Target, a CENP-V/GFA domain-containing protein from Alphaproteobacteria: MLEGGCHCGAVRYEVTGDPNHVSVCHCTDCRRCGGATSVAWAGFPIENLSLSGDTAVYCSTPGVERRFCLICGTGLFYTSVEAPEQVDIQIATLDEPDELAPTKHVQLADAVGWEANLHELPRYQRFPEND

Starting nanobody (VHH): QVQLVESGGGLVQPGGSLRLSCAASGRSVGYSFLNWVRQPPGKGLEWVSGIDRFGIYTTYADSVEGRFTIIRDNDKKMVYLQMTSLKTEDTAVYYCARTGLGPNKFKYEGQGTQVTVSS

Backbone model:
């Protein structure tokens, strides 16, 4: 069982069982809706998700619903009529996100070009002291 | 599993002050947005105030803004409601609650604490 929620704590969830997939999505919709260059998702059967608190809903394309916290804006869930038994959970919103490491990238056709080279940038554990 | 236990209620005169306490326990309570809600005599629950998990973002119902202050101490696992300038319409049973499913739904676990404002 894994637990997670939004930044302010108004929405909390629990998820049981094993995920159907654990993937990093690079599609344009995920990038814009998440405000990030990619989004890590874990898909579960909907019945395995237990939710407390209210979410707001945005229909980003026909048949897709993206749920987020109305108070703090944290994106949480994705559902689609194309897979009605599944809910995708943003891994970054887990209390312990290291519990679910992604195993694949999807939608790389839409990826920001420079994202593939991020590992080549200088790396700091905190902010750099000097330039 | 979260337990929320309210205390500090009593009888006060109009214009008086009172501080309510909520002792919070359970594994996930430190991740939760917490609320004070109240039930006036013969009426349904109404939301009073809320505070985020960090104790930074606070919100208030219009009827209590400027008179009530919600405070959170995560080290002591306590939430407080400091009430001043109390009015007779503030008479209610006060509950500490997590946000529930659906609009204006709240999960409360305690028996609440009675506040009576009367001259």
């Amino acid at each position: 069982m894994l637990e997670g929620g939004c930044h302010c704590g108004a929405v909390r969830y629990e998820v049981t069982g094993d995920p159907n997939h654990v993937s990093v999505c690079h599609c344009t919709d995920c990038r814009r809706c998440g405000g990030a260059t990619s989004v890590a998702w874990a898909g579960f059967p909907i019945e395995n998700l237990s939710l407390s608190g209210d979410t707001a809903v945005y229909c980003s394309t026909p048949g897709v619903e993206r749920r987020f916290c109305l108070i703090c804006g944290t994106g949480l869930f994705y559902t689609s009529v194309e897979a009605p038994e599944q809910v995708d959970i943003q891994i970054a919103t887990l209390d312990e996100p290291d519990e679910l490491a992604p195993t694949k990238h999807v939608q790389l056709a839409d990826a920001v070009g420079w994202e593939a080279n991020l590992h080549e940038l200088p790396r700091y554990q905190r902010f750099p002291e000097n330039d | 599993q979260v337990q929320l236990v309210e205390s500090g209620g009593g009888l006060v005169q109009p214009g008086g002050s009172l501080r309510l306490s909520c002792a919070a326990s359970g594994r996930s309570v430190g991740y939760s947005f917490l609320n004070w809600v109240r039930q006036p005599p013969g009426k349904g629950l109404e939301w009073v105030s809320g505070i985020d998990r960090f104790g930074i973002y606070t919100t208030y119902a219009d009827s209590v803004e400027g008179r009530f202050t919600i405070i959170r101490d995560n080290d002591k696992k306590m939430v407080y409601l400091q009430m001043t300038s109390l009015k007779t319409e503030d008479t209610a049973v006060y509950y500490c609650a997590r946000t529930g499913l659906g609009p204006n739904k709240f999960k409360y676990e305690g028996q609440g604490t009675q506040v009576t404002v009367s001259s």

Numbering runs sequentially along each chain, not by an antibody scheme. The site consisted mostly of loops, with some strand residues. Binder Phe33 lay against target Cys8, Gly9, Ala10 and Ile71, while binder Asp52, Arg53 and Phe54 met the loop at His7 and Cys8. Binder Tyr31 rested on target Arg12 and Asp95, binder Tyr57 on Ile71, and binder residues 99–101 along target Leu51 to Gly53.

All structures and outcomes here were computed predictions, and none was measured at the bench. Each variant carried swaps in the parent, the best design up to that point.

## Variant 1

The swaps p.Tyr31Lys/p.Lys107Arg were predicted to improve binding. Lys31 kept the tyrosine's contacts with target Arg12 and Asp95 and added a salt bridge to Asp95. That pairing may have outweighed the like charge of Arg12, now close to binder Lys31 and Arg53. Binder position 107 only grazed target Ser52 with either side chain. This variant became the parent.

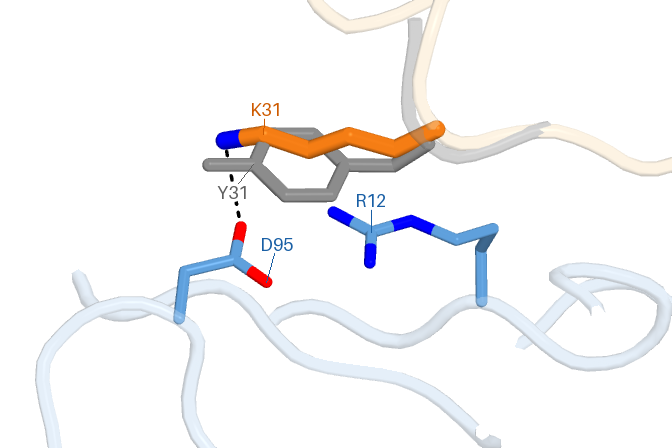
Close-up of p.Tyr31Lys, with the old side chain gray, the new one orange, and target Arg12 and Asp95 blue. These views use one predicted model apiece and draw its polar contacts as dashes; only those that persist from model to model count as bonds in the text.

## Variant 2

With p.Phe54Gly/p.Gly100Leu, the nanobody was expected to be a far weaker binder. It could not be placed reliably on the target. Glycine removed the ring that had lain on target His7, and leucine may have crowded the backbone hydrogen bond between binder Gly100 and target Gly53.

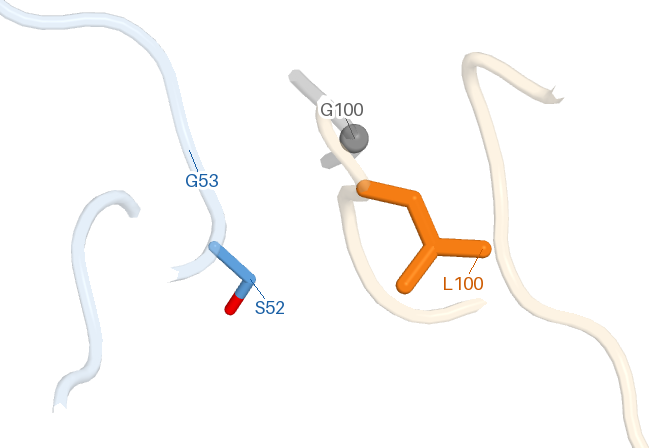
The swap p.Gly100Leu beside target Ser52 and Gly53.

## Variant 3

The pair p.Phe33Met/p.Arg53Gly was predicted to impair binding severely. In the parent, Phe33 and Arg53 bonded backbone to backbone with target Gly9 and Cys8, respectively. No dependable complex emerged, perhaps because those bonds needed the support of side-chain packing.

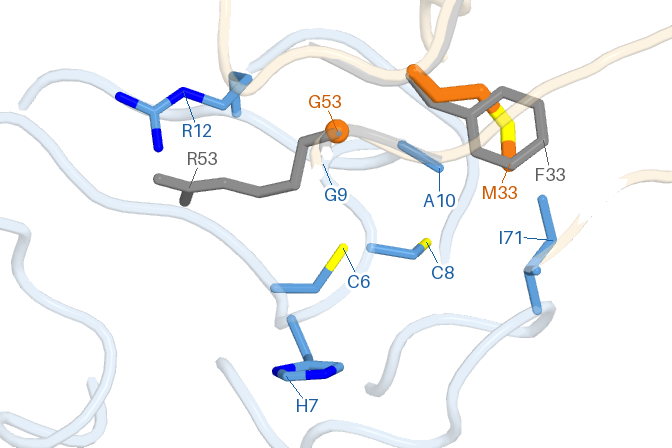
The p.Phe33Met/p.Arg53Gly variant laid onto the parent's pose, with target Cys6 to Ala10, Arg12 and Ile71.

## Variant 4

Introducing p.Asp52Trp/p.Gly102Thr was expected to hurt binding badly. Binder Asp52 had sat against target Cys8, and Gly102 had brushed target Asp54. The variant's placement was uncertain; a bulky indole may not have fitted so close to the loop.

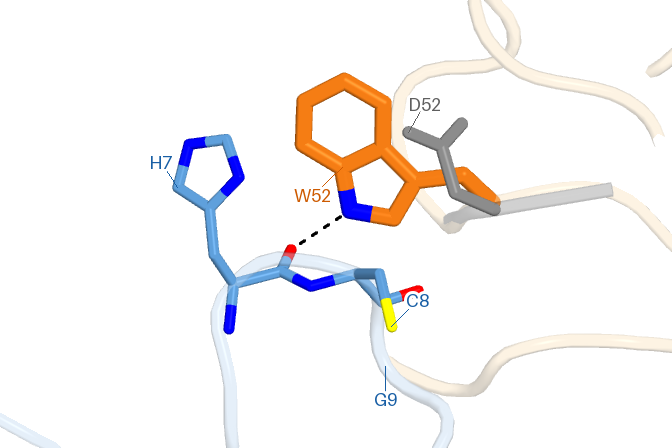
The swap p.Asp52Trp near target His7, Cys8 and Gly9.

## Variant 5

The p.Lys31Tyr/p.Gly102Leu variant was predicted to bind far worse. It gave up the charge that paired with target Asp95, added bulk near target Asp54, and found no convincing position. Since the starting design had docked with Tyr31, suspicion also fell on Leu102.

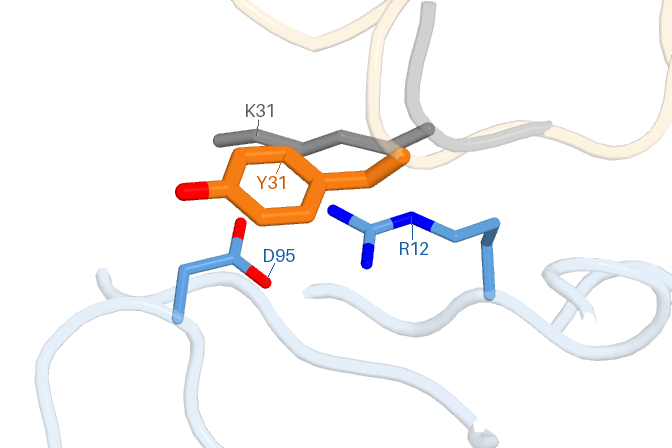
The swap p.Lys31Tyr with target Arg12 and Asp95.

## Variant 6

Together, p.Ser32Met/p.Arg53Leu were predicted to diminish binding sharply. Binder Ser32 had skimmed target Cys8, Gly9 and Arg12, while Arg53 had held Cys8. Leucine removed a like charge near target Arg12, yet the complex was unresolved, suggesting that altered packing cost more than any electrostatic relief.

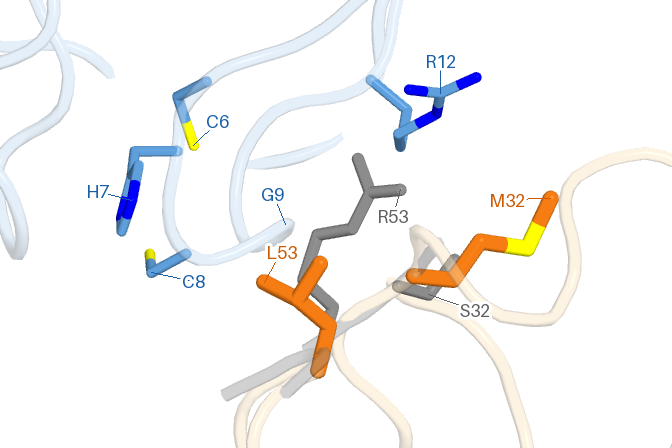
The swaps p.Ser32Met/p.Arg53Leu by target Cys6 to Gly9 and Arg12.

## Variant 7

A much weaker binder was expected from p.Gly100Ala/p.Gly102Gln. The binder's glycines had lain by target Gly53 and Asp54, and without them no trustworthy arrangement appeared. Glycine permits close approaches and unusual backbone angles, which this binder loop may have needed.

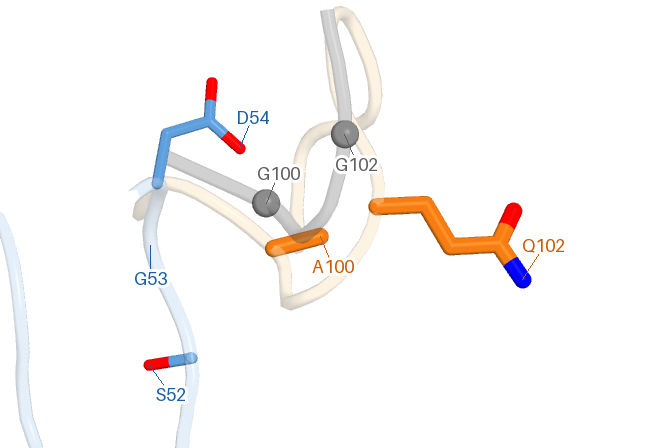
The swaps p.Gly100Ala/p.Gly102Gln along target Ser52, Gly53 and Asp54.

## Variant 8

The combination p.Ser32Tyr/p.Phe33Trp was predicted to boost binding. Tyr32 settled against target Arg12, which serine had hardly reached. Trp33 retained the packing on target Cys8, Gly9, Ala10 and Ile71 and the backbone bond to Gly9.

Binder Lys31 lost its salt bridge, Thr99 lost its backbone bond to target Ser52, and Arg53 was no longer near target Arg12. The larger aromatic surface plausibly more than covered the lost bonds, though neither swap was tested alone. This became the parent.

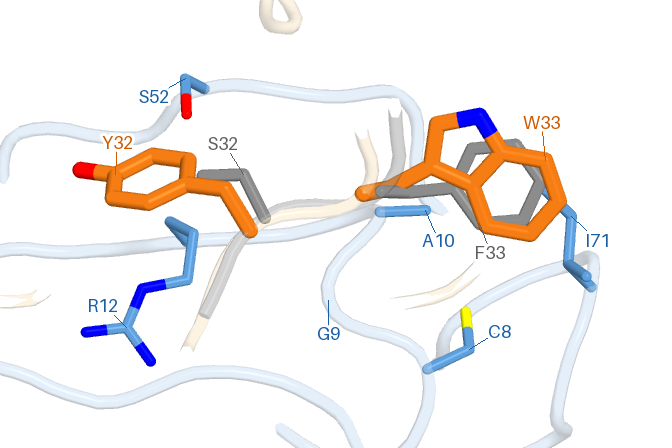
The swaps p.Ser32Tyr/p.Phe33Trp among target Cys8 to Ala10, Arg12, Ser52 and Ile71.

## Variant 9

With p.Trp33Phe/p.Gly102Leu, the design was predicted to bind much worse. Phe33 made the same contacts as tryptophan, Leu102 lost glycine's faint touch on target Leu51, and binder Thr99 regained its bond to target Ser52. These contacts did not explain so large a drop.

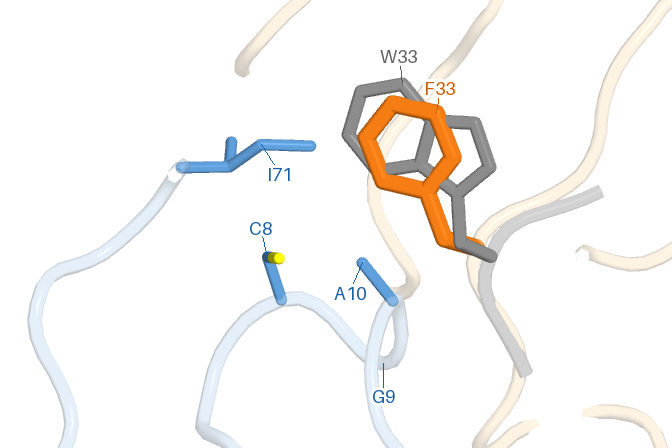
The swap p.Trp33Phe against target Cys8, Gly9, Ala10 and Ile71.

## Variant 10

The swaps p.Trp33Pro/p.Leu101Ala were expected to hurt binding greatly, and left the docking undefined. Proline lacks both an aromatic face and an amide hydrogen, so it may have disrupted the packing and backbone pairing around target Gly9. Alanine shortened a side chain that had leaned on target Ser52.

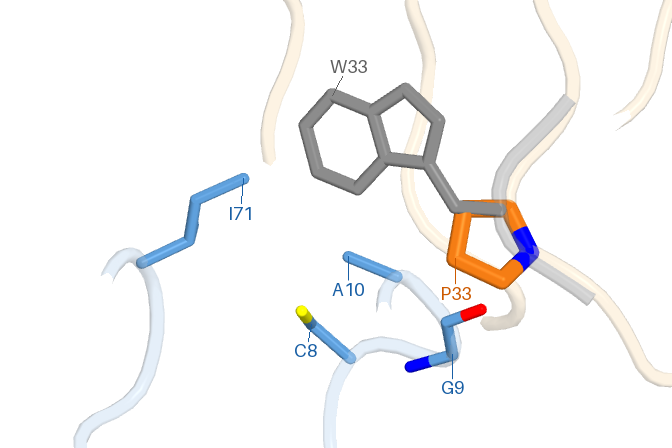
The swap p.Trp33Pro, overlaid on the parent's pose, with target Cys8 to Ala10 and Ile71.

## Variant 11

The pair p.Lys31His/p.Arg53Met was predicted to impair binding heavily. The parent's long, basic side chains had met target Arg12 and Asp95 (Lys31) and Cys8 (Arg53). Shorter, mostly neutral histidine may have suited Asp95 poorly, but with no reliable complex the cause stayed open.

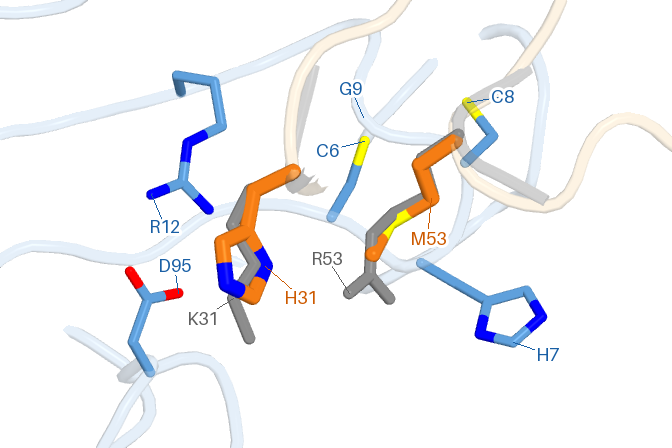
The p.Lys31His/p.Arg53Met variant on the parent's pose, with target Cys6 to Gly9, Arg12 and Asp95.

## Variant 12

The p.Tyr57Trp/p.Lys105Arg variant was expected to be a far weaker binder. Binder Tyr57 had rested on target Ile71, whereas Lys105 had no lasting partner. Although both swaps were conservative, the orientation became uncertain, possibly because the wider ring fitted badly beside Ile71.

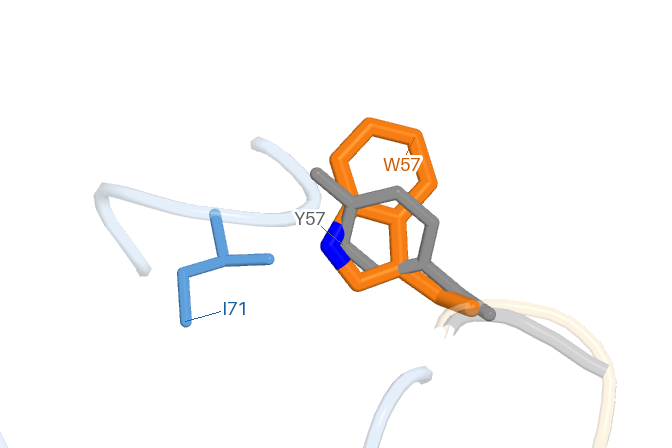
The swap p.Tyr57Trp next to target Ile71.

## Variant 13

Introducing p.Phe54Trp/p.Thr99Asn was predicted to improve binding greatly. Trp54 still lay on target His7 but also hydrogen-bonded to its side chain and backbone; an indole has an NH donor that phenylalanine lacks. Where Thr99 had touched target Gly53, Asn99 bonded to the backbone of target Ala10 and, through its own backbone, to Ser52.

Binder Lys31 recovered its salt bridge to target Asp95, although it and Arg53 again neared target Arg12, and Leu101 left target Ser52. The added hydrogen bonds probably drove the gain, with each swap's share unknown. The variant was carried forward as the parent.

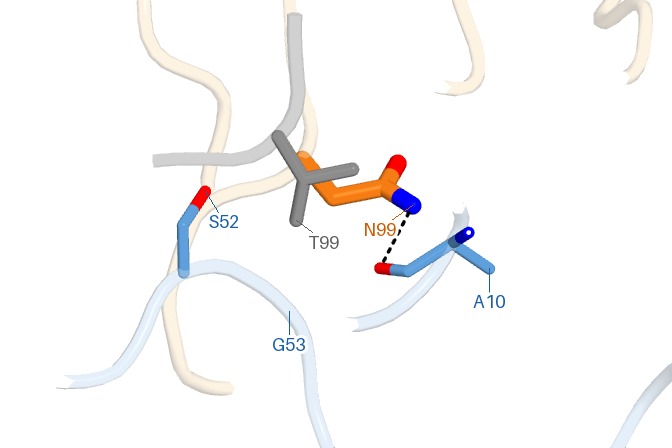
The swap p.Thr99Asn with target Ala10, Ser52 and Gly53.

## Variant 14

The combination p.Tyr32Arg/p.Gly102Met was predicted to diminish binding. Arg32 traded tyrosine's packing on target Arg12 for glancing contacts, perhaps through charge repulsion. Met102 lost the backbone bond that glycine made to target Asp54 in this parent. Binder Trp33 also lost its packing on Gly9, and Asn99 its bond to Ser52. A new salt bridge from binder Arg27 to target Glu14, and packing by binder Leu101 and Pro103, apparently did not compensate.

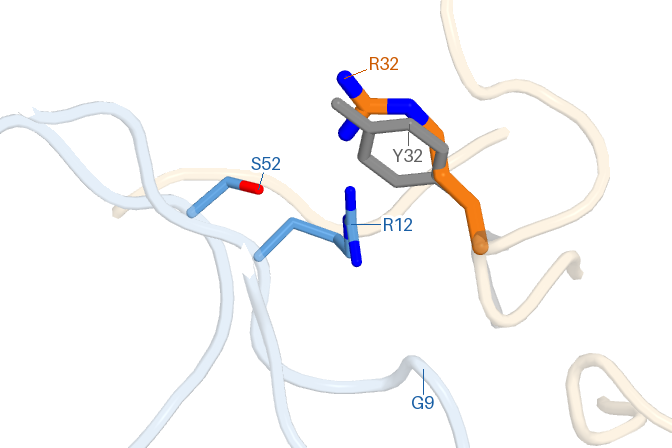
The swap p.Tyr32Arg near target Gly9, Arg12 and Ser52.

## Variant 15

With p.Lys31Asp/p.Gly102Lys, the nanobody was predicted to bind far worse. The new charges could in principle have complemented target Arg12 and Asp54, but no credible complex formed. Asp31 may instead have repelled target Asp95, while Lys102 may have disturbed the backbone bond to Asp54.

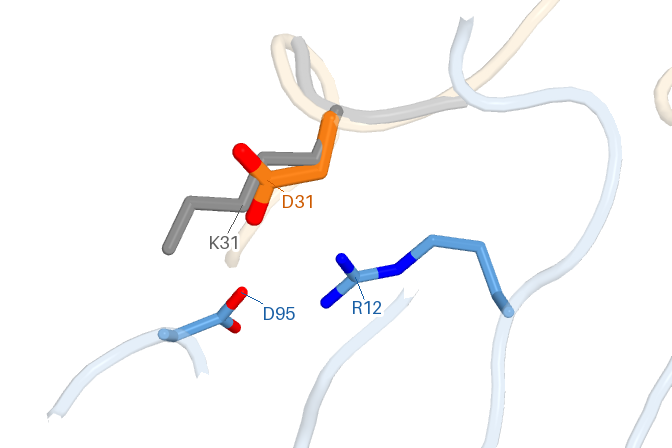
The swap p.Lys31Asp beside target Arg12 and Asp95.

## Variant 16

A much weaker binder was expected from p.Trp33Val/p.Gly102Tyr. Its position on the target was unsettled. Valine was probably too small to span target Cys8 to Ala10 and Ile71 as tryptophan had, and tyrosine put a ring where glycine had bonded to target Asp54.

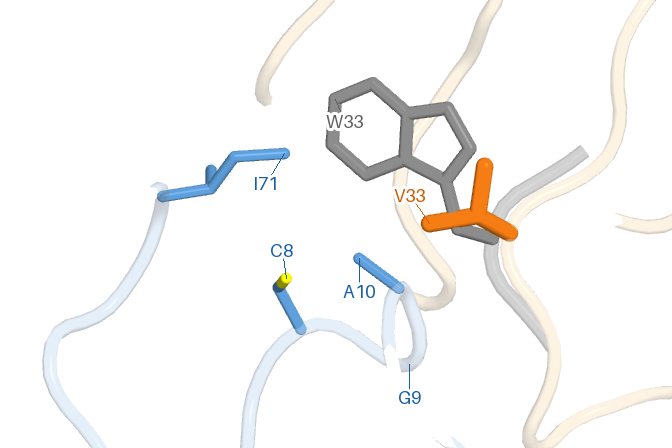
The swap p.Trp33Val by target Cys8, Gly9, Ala10 and Ile71.

## Variant 17

The swaps p.Lys31Ala/p.Gly102Glu were expected to hurt binding severely. Ala31 still touched target Arg12 but lost Asp95 altogether. Glu102 gave up the bond to target Asp54, possibly repelled by it, and binder Asn99 lost its bond to target Ser52. New packing of binder Pro103 on Asp54 seemed a poor exchange.

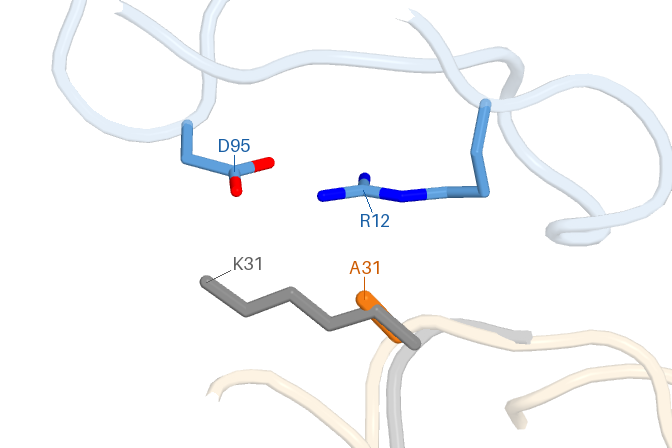
The swap p.Lys31Ala with target Arg12 and Asp95.

## Final design and site preferences

Variant 13 was the best design, predicted to bind far better than the start. It carried p.Tyr31Lys/p.Ser32Tyr/p.Phe33Trp/p.Phe54Trp/p.Thr99Asn/p.Lys107Arg, and its confidently modelled interface also included a hydrogen bond from binder Ser28 to target Glu3.

Final sequence: QVQLVESGGGLVQPGGSLRLSCAASGRSVGKYWLNWVRQPPGKGLEWVSGIDRWGIYTTYADSVEGRFTIIRDNDKKMVYLQMTSLKTEDTAVYYCARNGLGPNKFRYEGQGTQVTVSS

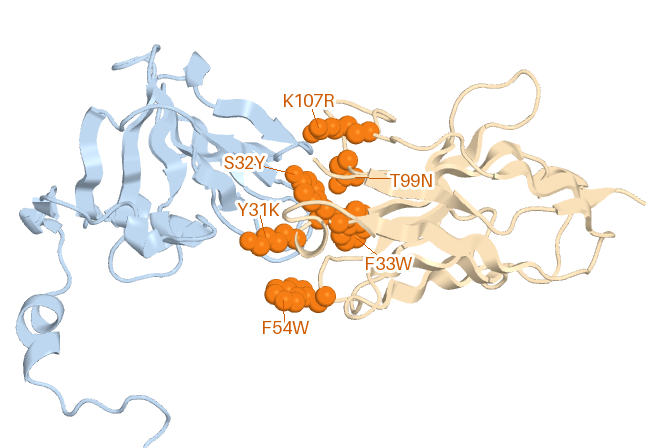
The whole final complex, with the target pale blue, the binder pale orange, and side chains that differ from the start as orange spheres.

Because swaps came in pairs, preferences at single positions remained inferences. The predictions favored aromatic binder side chains: Trp33 across target Cys8 to Ala10 and Ile71, Tyr32 on Arg12, Tyr57 on Ile71, and a hydrogen-bonding Trp54 at His7. They also favored a long positive side chain at binder 31 to reach target Asp95, a small amide at 99 linking target Ala10 and Ser52, and keeping binder Asp52 and Arg53 against Cys8.

They disfavored variants with a nonaromatic residue at binder 33, or without Lys31 or Arg53. Every variant replacing binder Gly100 or Gly102 was predicted to bind worse, which argued for leaving that loop slim and flexible enough to bond through its backbone to target Gly53 and Asp54.